# Heavy and light chain changes in an antibody Fv against a cupin domain protein

The target is a cupin domain-containing protein from Actinomycetes.

Target sequence: MTQHVPLADTRAVATPAATMRTYAAPSTAPGLPLAVWRTELPAGSAGPLHRIDVDHVVVVVQGTLVAEVDGVRSELPAGDGIVLPAGRPRRLAAGPGADVVTLTSALPGSQAQVGDGDPVAVPWAS

Starting Fv, numbered sequentially along each chain: VH: QVQLVQSGAEVKKPGASVKVSCKASGYTSEDDPMHWVRQAPGQGLEWIGYIRPYNGYAYYNQKFKNRVTMTRDTSTSTAYMELSRLRSEDTAVYYCARSKDYPFRPGRVEYIWGQGTTLTVSS VL: DIQMTQSPSSLSASVGDRVTITCKASQSLLKGGTIFFNWYQQKPGKAPKLLIYAASNLASGVPSRFSGSGSGTDFTLTISPVQAEDFATYYCQQSLQRPYTFGAGTKLELK

In silico complex, binder last:
Amino acid sequence: MTQHVPLADTRAVATPAATMRTYAAPSTAPGLPLAVWRTELPAGSAGPLHRIDVDHVVVVVQGTLVAEVDGVRSELPAGDGIVLPAGRPRRLAAGPGADVVTLTSALPGSQAQVGDGDPVAVPWAS
Amino acid sequence: QVQLVQSGAEVKKPGASVKVSCKASGYTSEDDPMHWVRQAPGQGLEWIGYIRPYNGYAYYNQKFKNRVTMTRDTSTSTAYMELSRLRSEDTAVYYCARSKDYPFRPGRVEYIWGQGTTLTVSS
Amino acid sequence: DIQMTQSPSSLSASVGDRVTITCKASQSLLKGGTIFFNWYQQKPGKAPKLLIYAASNLASGVPSRFSGSGSGTDFTLTISPVQAEDFATYYCQQSLQRPYTFGAGTKLELK
């Protein structure tokens, strides 16, 4: 079923580090085998080191994304993408100079793990 | 559990500098910011800024930007706040506080506070 | 900067009373379904202690006689019934926008 999802109407989840806005996930598009969300990282912010149980494909829309995967640091300007393999430790950050906006696509129903903690469902992909 | 232990009381003259330490005992994540907050005698709480241990990125309240420097030593789990060009108005208790965020449980946060360091600036 | 206006500046109460403290932010603290507003308790000579995060959630170990409400600019802390250990100063705080800011405090005193 065709569904227009205006940015202003996206379901949003905010943390101290970022805001995630969901275009598609099981809760908003039942049965769709895809989750898609926007991430807004303010300049200088950094998310935690974590793992996800599914692959993520991240495309940079604005700013320069700093990605650390298995300790390997990459800087991605707007227009670039990165594949974040399931199970590999990753951290995503914005440099001090500008806000970062990304779009992320993944299989739905993913879980995240921080350190040795219990896996937790990813709220913006659920 | 994590404890934050701060350096002892300081007495300084106007124009001097002070460096307060805050040592974490127990495990802390490099992702958990260390905040600095001060409280003048009989007054409320005032946020000075924070440092992120992971990369040393610090953000300072503009009121203090030209006089404050925050650093950390990850090998000793110690954060530092240095305040320069001291004035009598800087007389306060200085607290460090470590926030633990839960990025996949939105809104949840915990804080661990140090015991405070008293600074007296008098001529 | 976001201004936090807390009232009253002080109040007196007896053990067993219900007390209410309010805090008003100069702009909404709701962003992305999260409310960036906390309450702290501070006793003389001690560091502040987190009581309530995200406007209404009790921090670990905080008794259920404390409750918080609010979702935009107007926030309330309620203590019912007041116990002897609750005589302290209470601060609200926003963590939406740097610099983070606190209210001026409310001192709860024994009547």

All structures and effects on binding are computed, and none has been tested experimentally.

## Round 1: heavy Y57→N, heavy R105→W and light T34→M

These changes are modeled together and appear to impair binding severely relative to the starting design, which remains the reference. Originally, heavy Y57 touches target G44, heavy R105 lies against target V120, and light T34 hydrogen-bonds to the backbone of target A14. The variant cannot be placed reliably on the target, and no single change can be blamed.

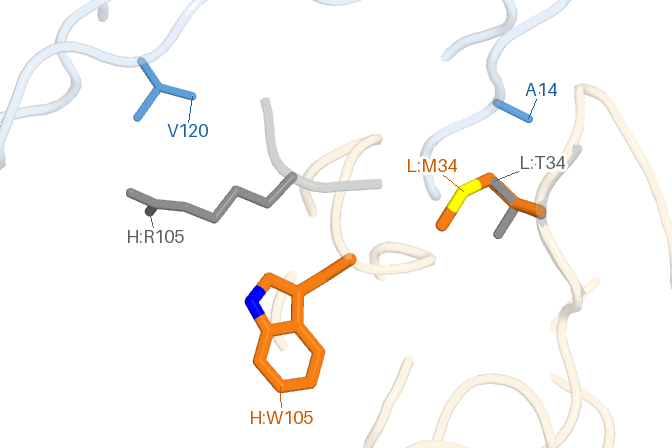
Heavy R105→W and light T34→M are overlaid on the reference pose near target A14 and V120, with old side chains gray, new ones orange and target residues blue. These views use one predicted model apiece and draw its polar contacts as dashes; the text goes by what most predictions agree on, which may be fewer bonds.

## Round 2: heavy R52→G, heavy Y57→H and light G32→N

Against the reference, this variant loses heavily on predicted affinity. Beforehand, heavy R52 and Y57 engage the target loop at G44–A46, while light G32 shares a backbone hydrogen bond with target A14. Glycine may permit a loop shape that larger residues disfavor, but the new binding geometry is too uncertain to tell.

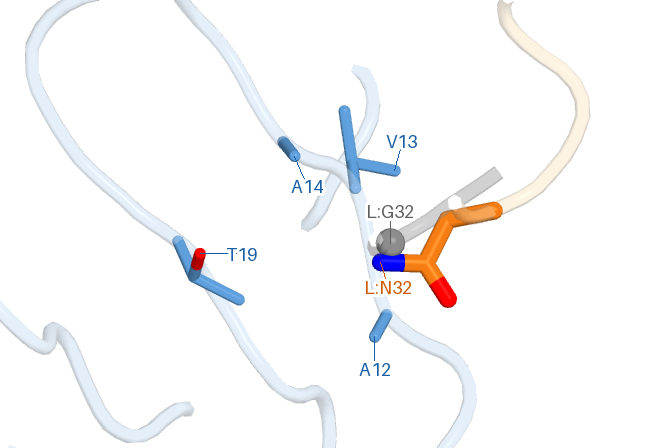
Light G32→N is shown with target A12, V13 and A14.

## Round 3: heavy D101→A

The alanine variant is predicted to underperform the reference. Heavy D101, in CDR-H3, rests against target P16, whereas alanine makes no lasting contact. A side chain long enough to reach the proline ring therefore seems useful.

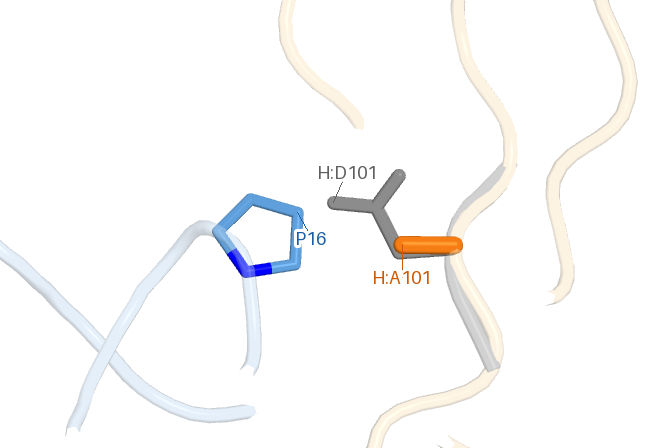
Heavy D101→A is shown beside target P16.

## Round 4: light T34→F

Modeled alone, this change appears to weaken binding greatly. Phenylalanine meets target V13 and P123 but gives up threonine's hydrogen bond to the target A14 backbone. Light G32 also loses its bond to that residue, while heavy R52 gains one to the target A46 backbone. The bulky ring plausibly shifts CDR-L1 at a cost the new contacts cannot repay.

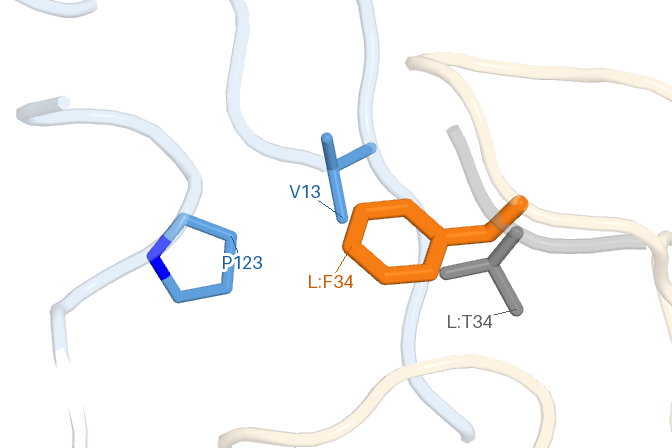
Light T34→F is shown with target V13 and P123, with the reference overlaid on the new pose.

## Round 5: heavy Y54→F, D101→M and P106→L

This variant loses to the reference by a wide margin in computed affinity. In the reference, heavy Y54 hydrogen-bonds to target E68 and leans on target R91, heavy D101 meets target P16, and heavy P106 touches target V13 and P123. Losing the tyrosine hydroxyl or the proline's rigidity could matter, but no dependable pose emerges and the effects cannot be separated.

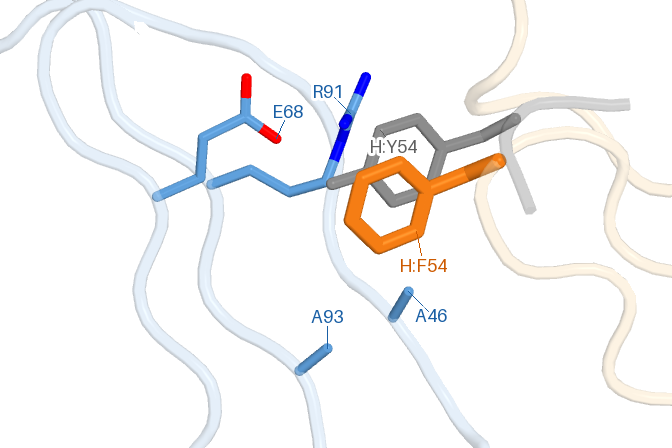
Heavy Y54→F is shown with target A46, E68 and R91.

## Round 6: heavy D31→W, Y54→A and P106→V

This set is expected to fall far short of the reference. Heavy D31 forms a salt bridge with target R91, hydrogen-bonds to the target L49 backbone and touches target P48. Tryptophan lacks its charge, alanine cannot replace the bond from heavy Y54 to target E68, and heavy P106 is again removed. These are possible causes only, since the variant's placement is unresolved.

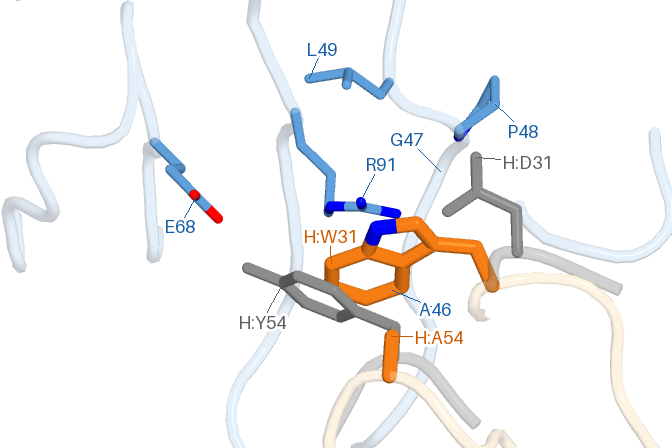
Heavy D31→W and Y54→A are overlaid on the reference pose near target P48, L49, E68 and R91.

## Round 7: heavy Y57→A, heavy F104→L and light F36→L

In the model, removing these aromatic rings appears to impair binding sharply. Heavy F104 occupies a largely hydrophobic pocket lined by target H50, A112, V114, V120, V122, P123 and W124. Heavy Y57 covers target G44, and light F36 covers target A14 and T15. Leucine may underfill the pocket, although that change is not isolated and the variant gives no trustworthy complex.

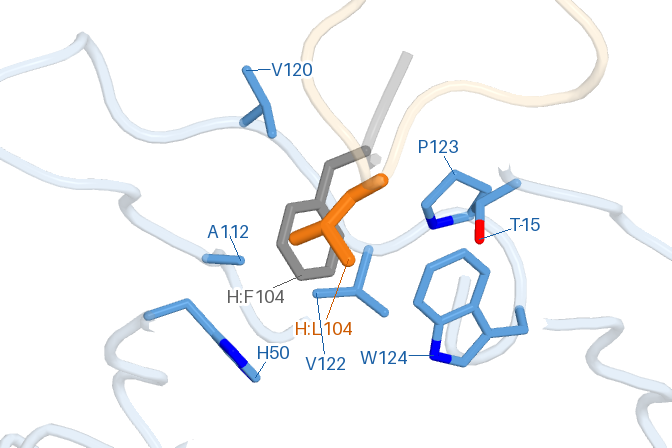
Heavy F104→L is shown among target H50, A112, V120, V122, P123 and W124.

## Round 8: heavy R52→N

The asparagine variant wins on predicted affinity and becomes the reference. Arginine hydrogen-bonds to the target G44 backbone and lies along target S45 and A46, whereas asparagine only grazes A46. The contacts do not explain the gain. Possibly a short, neutral side chain is easier to accommodate beside this uncharged loop.

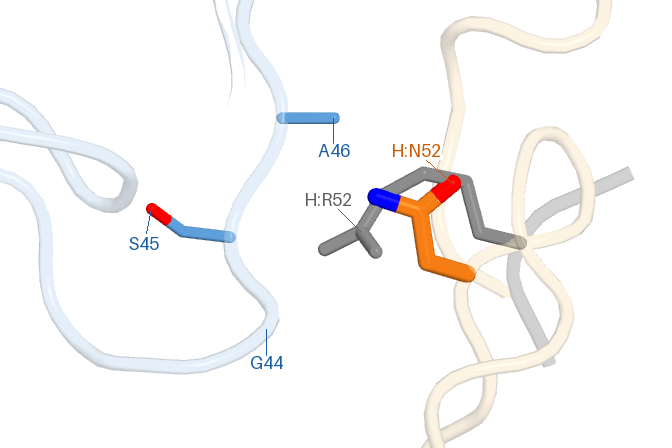
Heavy R52→N is shown with target G44, S45 and A46.

## Round 9: heavy P33→Y, heavy D101→Y and light K31→S

This set is predicted to outperform the reference and is carried forward. Heavy Y33 reaches target P16, where the original proline has no stable contact. Heavy Y101 retains contact with target P16, extends to target T15 and P48, and hydrogen-bonds to T15. Light S31 trades lysine's contact with target A14 for a hydrogen bond to the target A12 backbone.

Elsewhere, heavy Y50 now touches target P16 and bonds to its backbone, and heavy N52 bonds to the target A46 backbone. Light T34 loses its bond to target A14, and light F36 largely withdraws from target A14 and T15. Aromatic rings pair well with proline, so enclosing target P16 may drive the gain, though no change earns the credit alone.

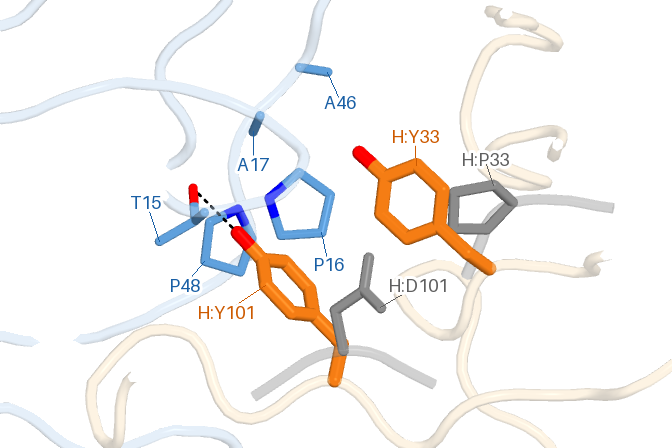
Heavy D101→Y and P33→Y are shown with target T15, P16 and P48.

## Round 10: heavy Y57→L, heavy F104→E and light G32→H

Modeled together, these changes appear to damage binding severely. In the reference, heavy Y57 lies over target G44 and S45, heavy F104 fills the hydrophobic pocket, and light G32 now pairs with the target A12 backbone. Burying glutamate among nonpolar residues is probably costly, but with no reliable pose the other changes remain suspects too.

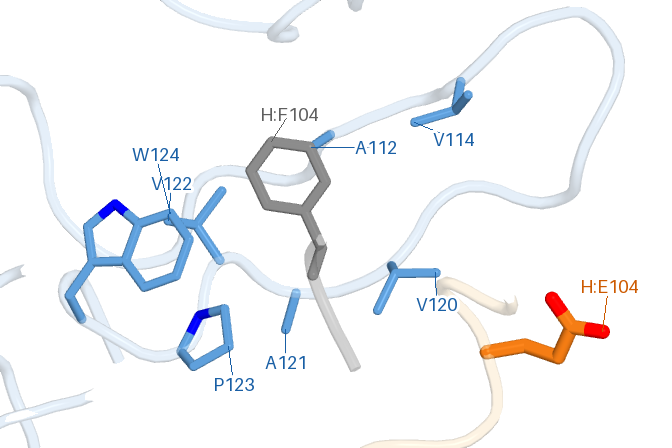
Heavy F104→E is overlaid on the reference pose among target A112, V114, V120, V122 and W124.

## Round 11: light T34→L, F36→Y and S95→F

This variant beats the reference on computed affinity and replaces it. Light L34 gains a nonpolar contact with target V13, where threonine no longer has a steady partner. Light Y36 turns a glancing contact with target A14 into a closer one and hydrogen-bonds to its backbone. Neither residue at light position 95 engages the target consistently.

Heavy P106 gains contact with target T15, while heavy Y101 loses its interactions with target T15 and P48. A better fit along the target V13–T15 strand is a plausible explanation, but the individual contributions are unknown.

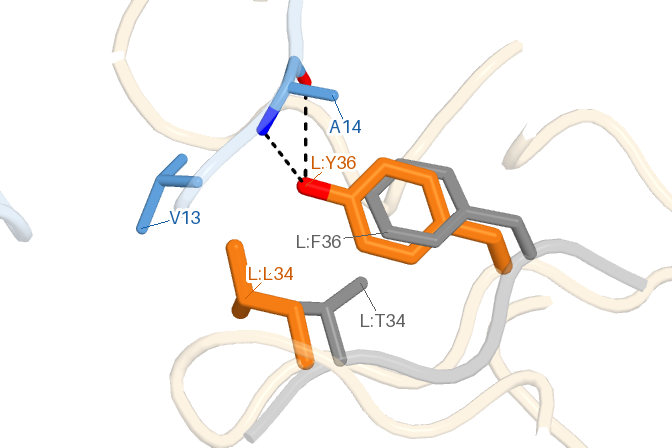
Light F36→Y and T34→L are shown with target V13 and A14.

## Round 12: heavy Y101→N

The asparagine variant roughly matches the reference in predicted binding and is not kept. Tyrosine rests on target P16, whereas asparagine just brushes it. An aromatic ring seems dispensable here, perhaps because heavy Y33 and Y50 already cover that proline.

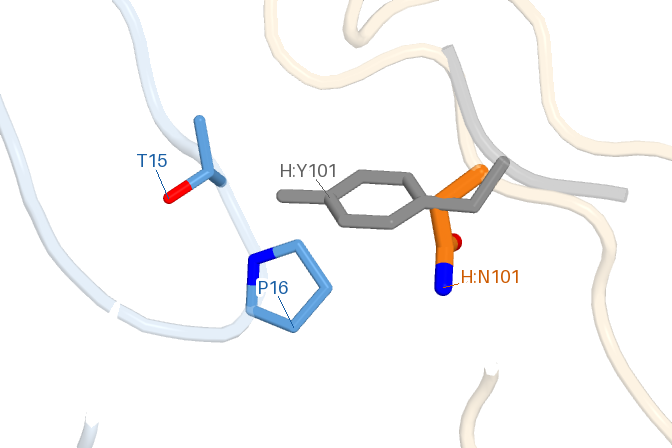
Heavy Y101→N is shown with target T15 and P16.

## Round 13: heavy R105→F

As modeled, this change appears to leave binding essentially unaffected, so arginine stays. Phenylalanine loses arginine's contact with target V120, while heavy P106 gains one with target A14. The lost contact is apparently either minor or compensated.

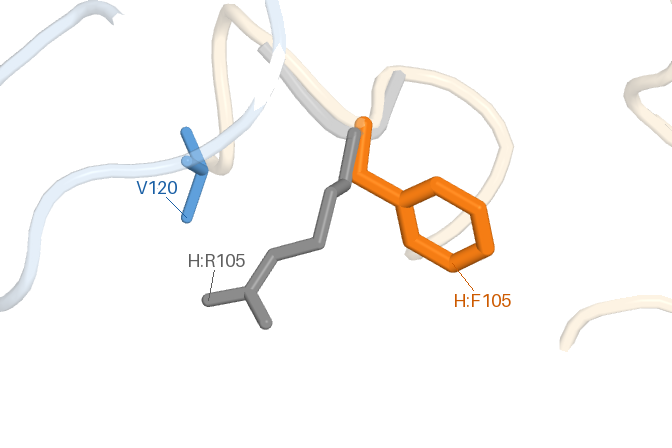
Heavy R105→F is shown beside target V120.

## Round 14: heavy Y101→F

Against the reference, this variant approximately ties on predicted affinity, and tyrosine stays. Both rings touch target P16, and phenylalanine also meets target T15. The hydroxyl makes no hydrogen bond to the target in the reference, which may explain why it is not missed.

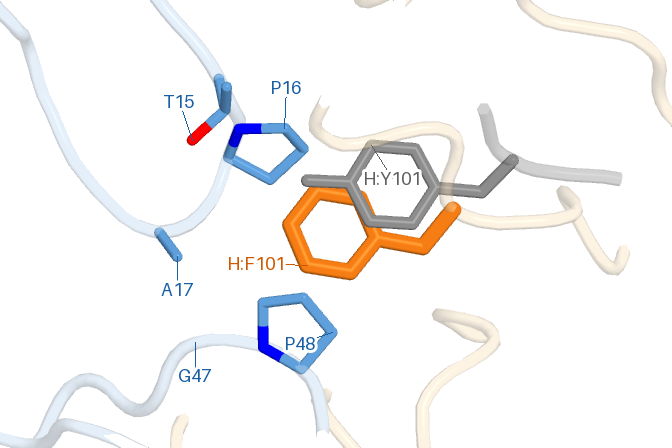
Heavy Y101→F is shown with target T15, P16 and P48.

## Resulting design

The best design comes from round 11 and carries heavy P33→Y, R52→N and D101→Y with light K31→S, T34→L, F36→Y and S95→F. It is predicted to bind far better than the starting Fv, and its interface is modeled with confidence.

Final sequence: VH: QVQLVQSGAEVKKPGASVKVSCKASGYTSEDDYMHWVRQAPGQGLEWIGYINPYNGYAYYNQKFKNRVTMTRDTSTSTAYMELSRLRSEDTAVYYCARSKYYPFRPGRVEYIWGQGTTLTVSS VL: DIQMTQSPSSLSASVGDRVTITCKASQSLLSGGLIYFNWYQQKPGKAPKLLIYAASNLASGVPSRFSGSGSGTDFTLTISPVQAEDFATYYCQQFLQRPYTFGAGTKLELK

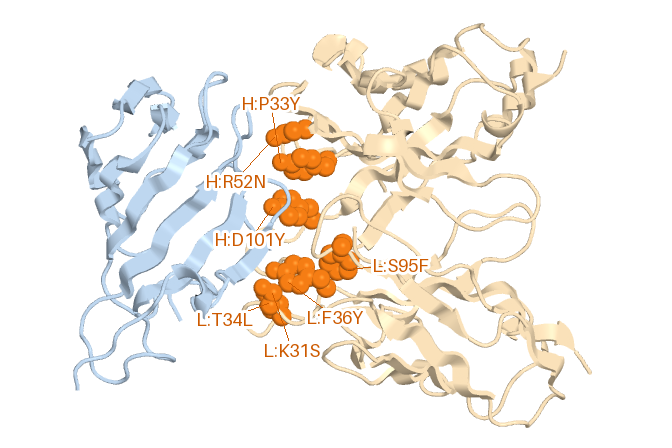
The final complex shows the target in pale blue and the Fv in pale orange, with changed side chains as orange spheres.

## What the predictions favor

The predictions favor an aromatic anchor, heavy F104, in the pocket around target V122 and W124. They also retain an acid at heavy 31 for target R91, tyrosine at heavy 54 for target E68, a ring at heavy 57 over target G44, proline at heavy 106 and glycine at light 32. Every variant replacing any of these fares far worse, although always with accompanying changes.

The predicted gains come with tyrosines around target P16, notably heavy Y33 and Y50, and an aliphatic residue at light 34 against target V13. Exposed target backbone appears to suit neutral hydrogen-bonding side chains: heavy N52 for target A46, light S31 for target A12 and light Y36 for target A14. In the final design, heavy 101 tolerates asparagine or phenylalanine, and heavy 105 tolerates phenylalanine.

The single changes that the models disfavor, both in the starting design, are alanine at heavy 101 and phenylalanine at light 34. Less directly, they argue against shrinking the heavy F104 anchor or giving it a charge.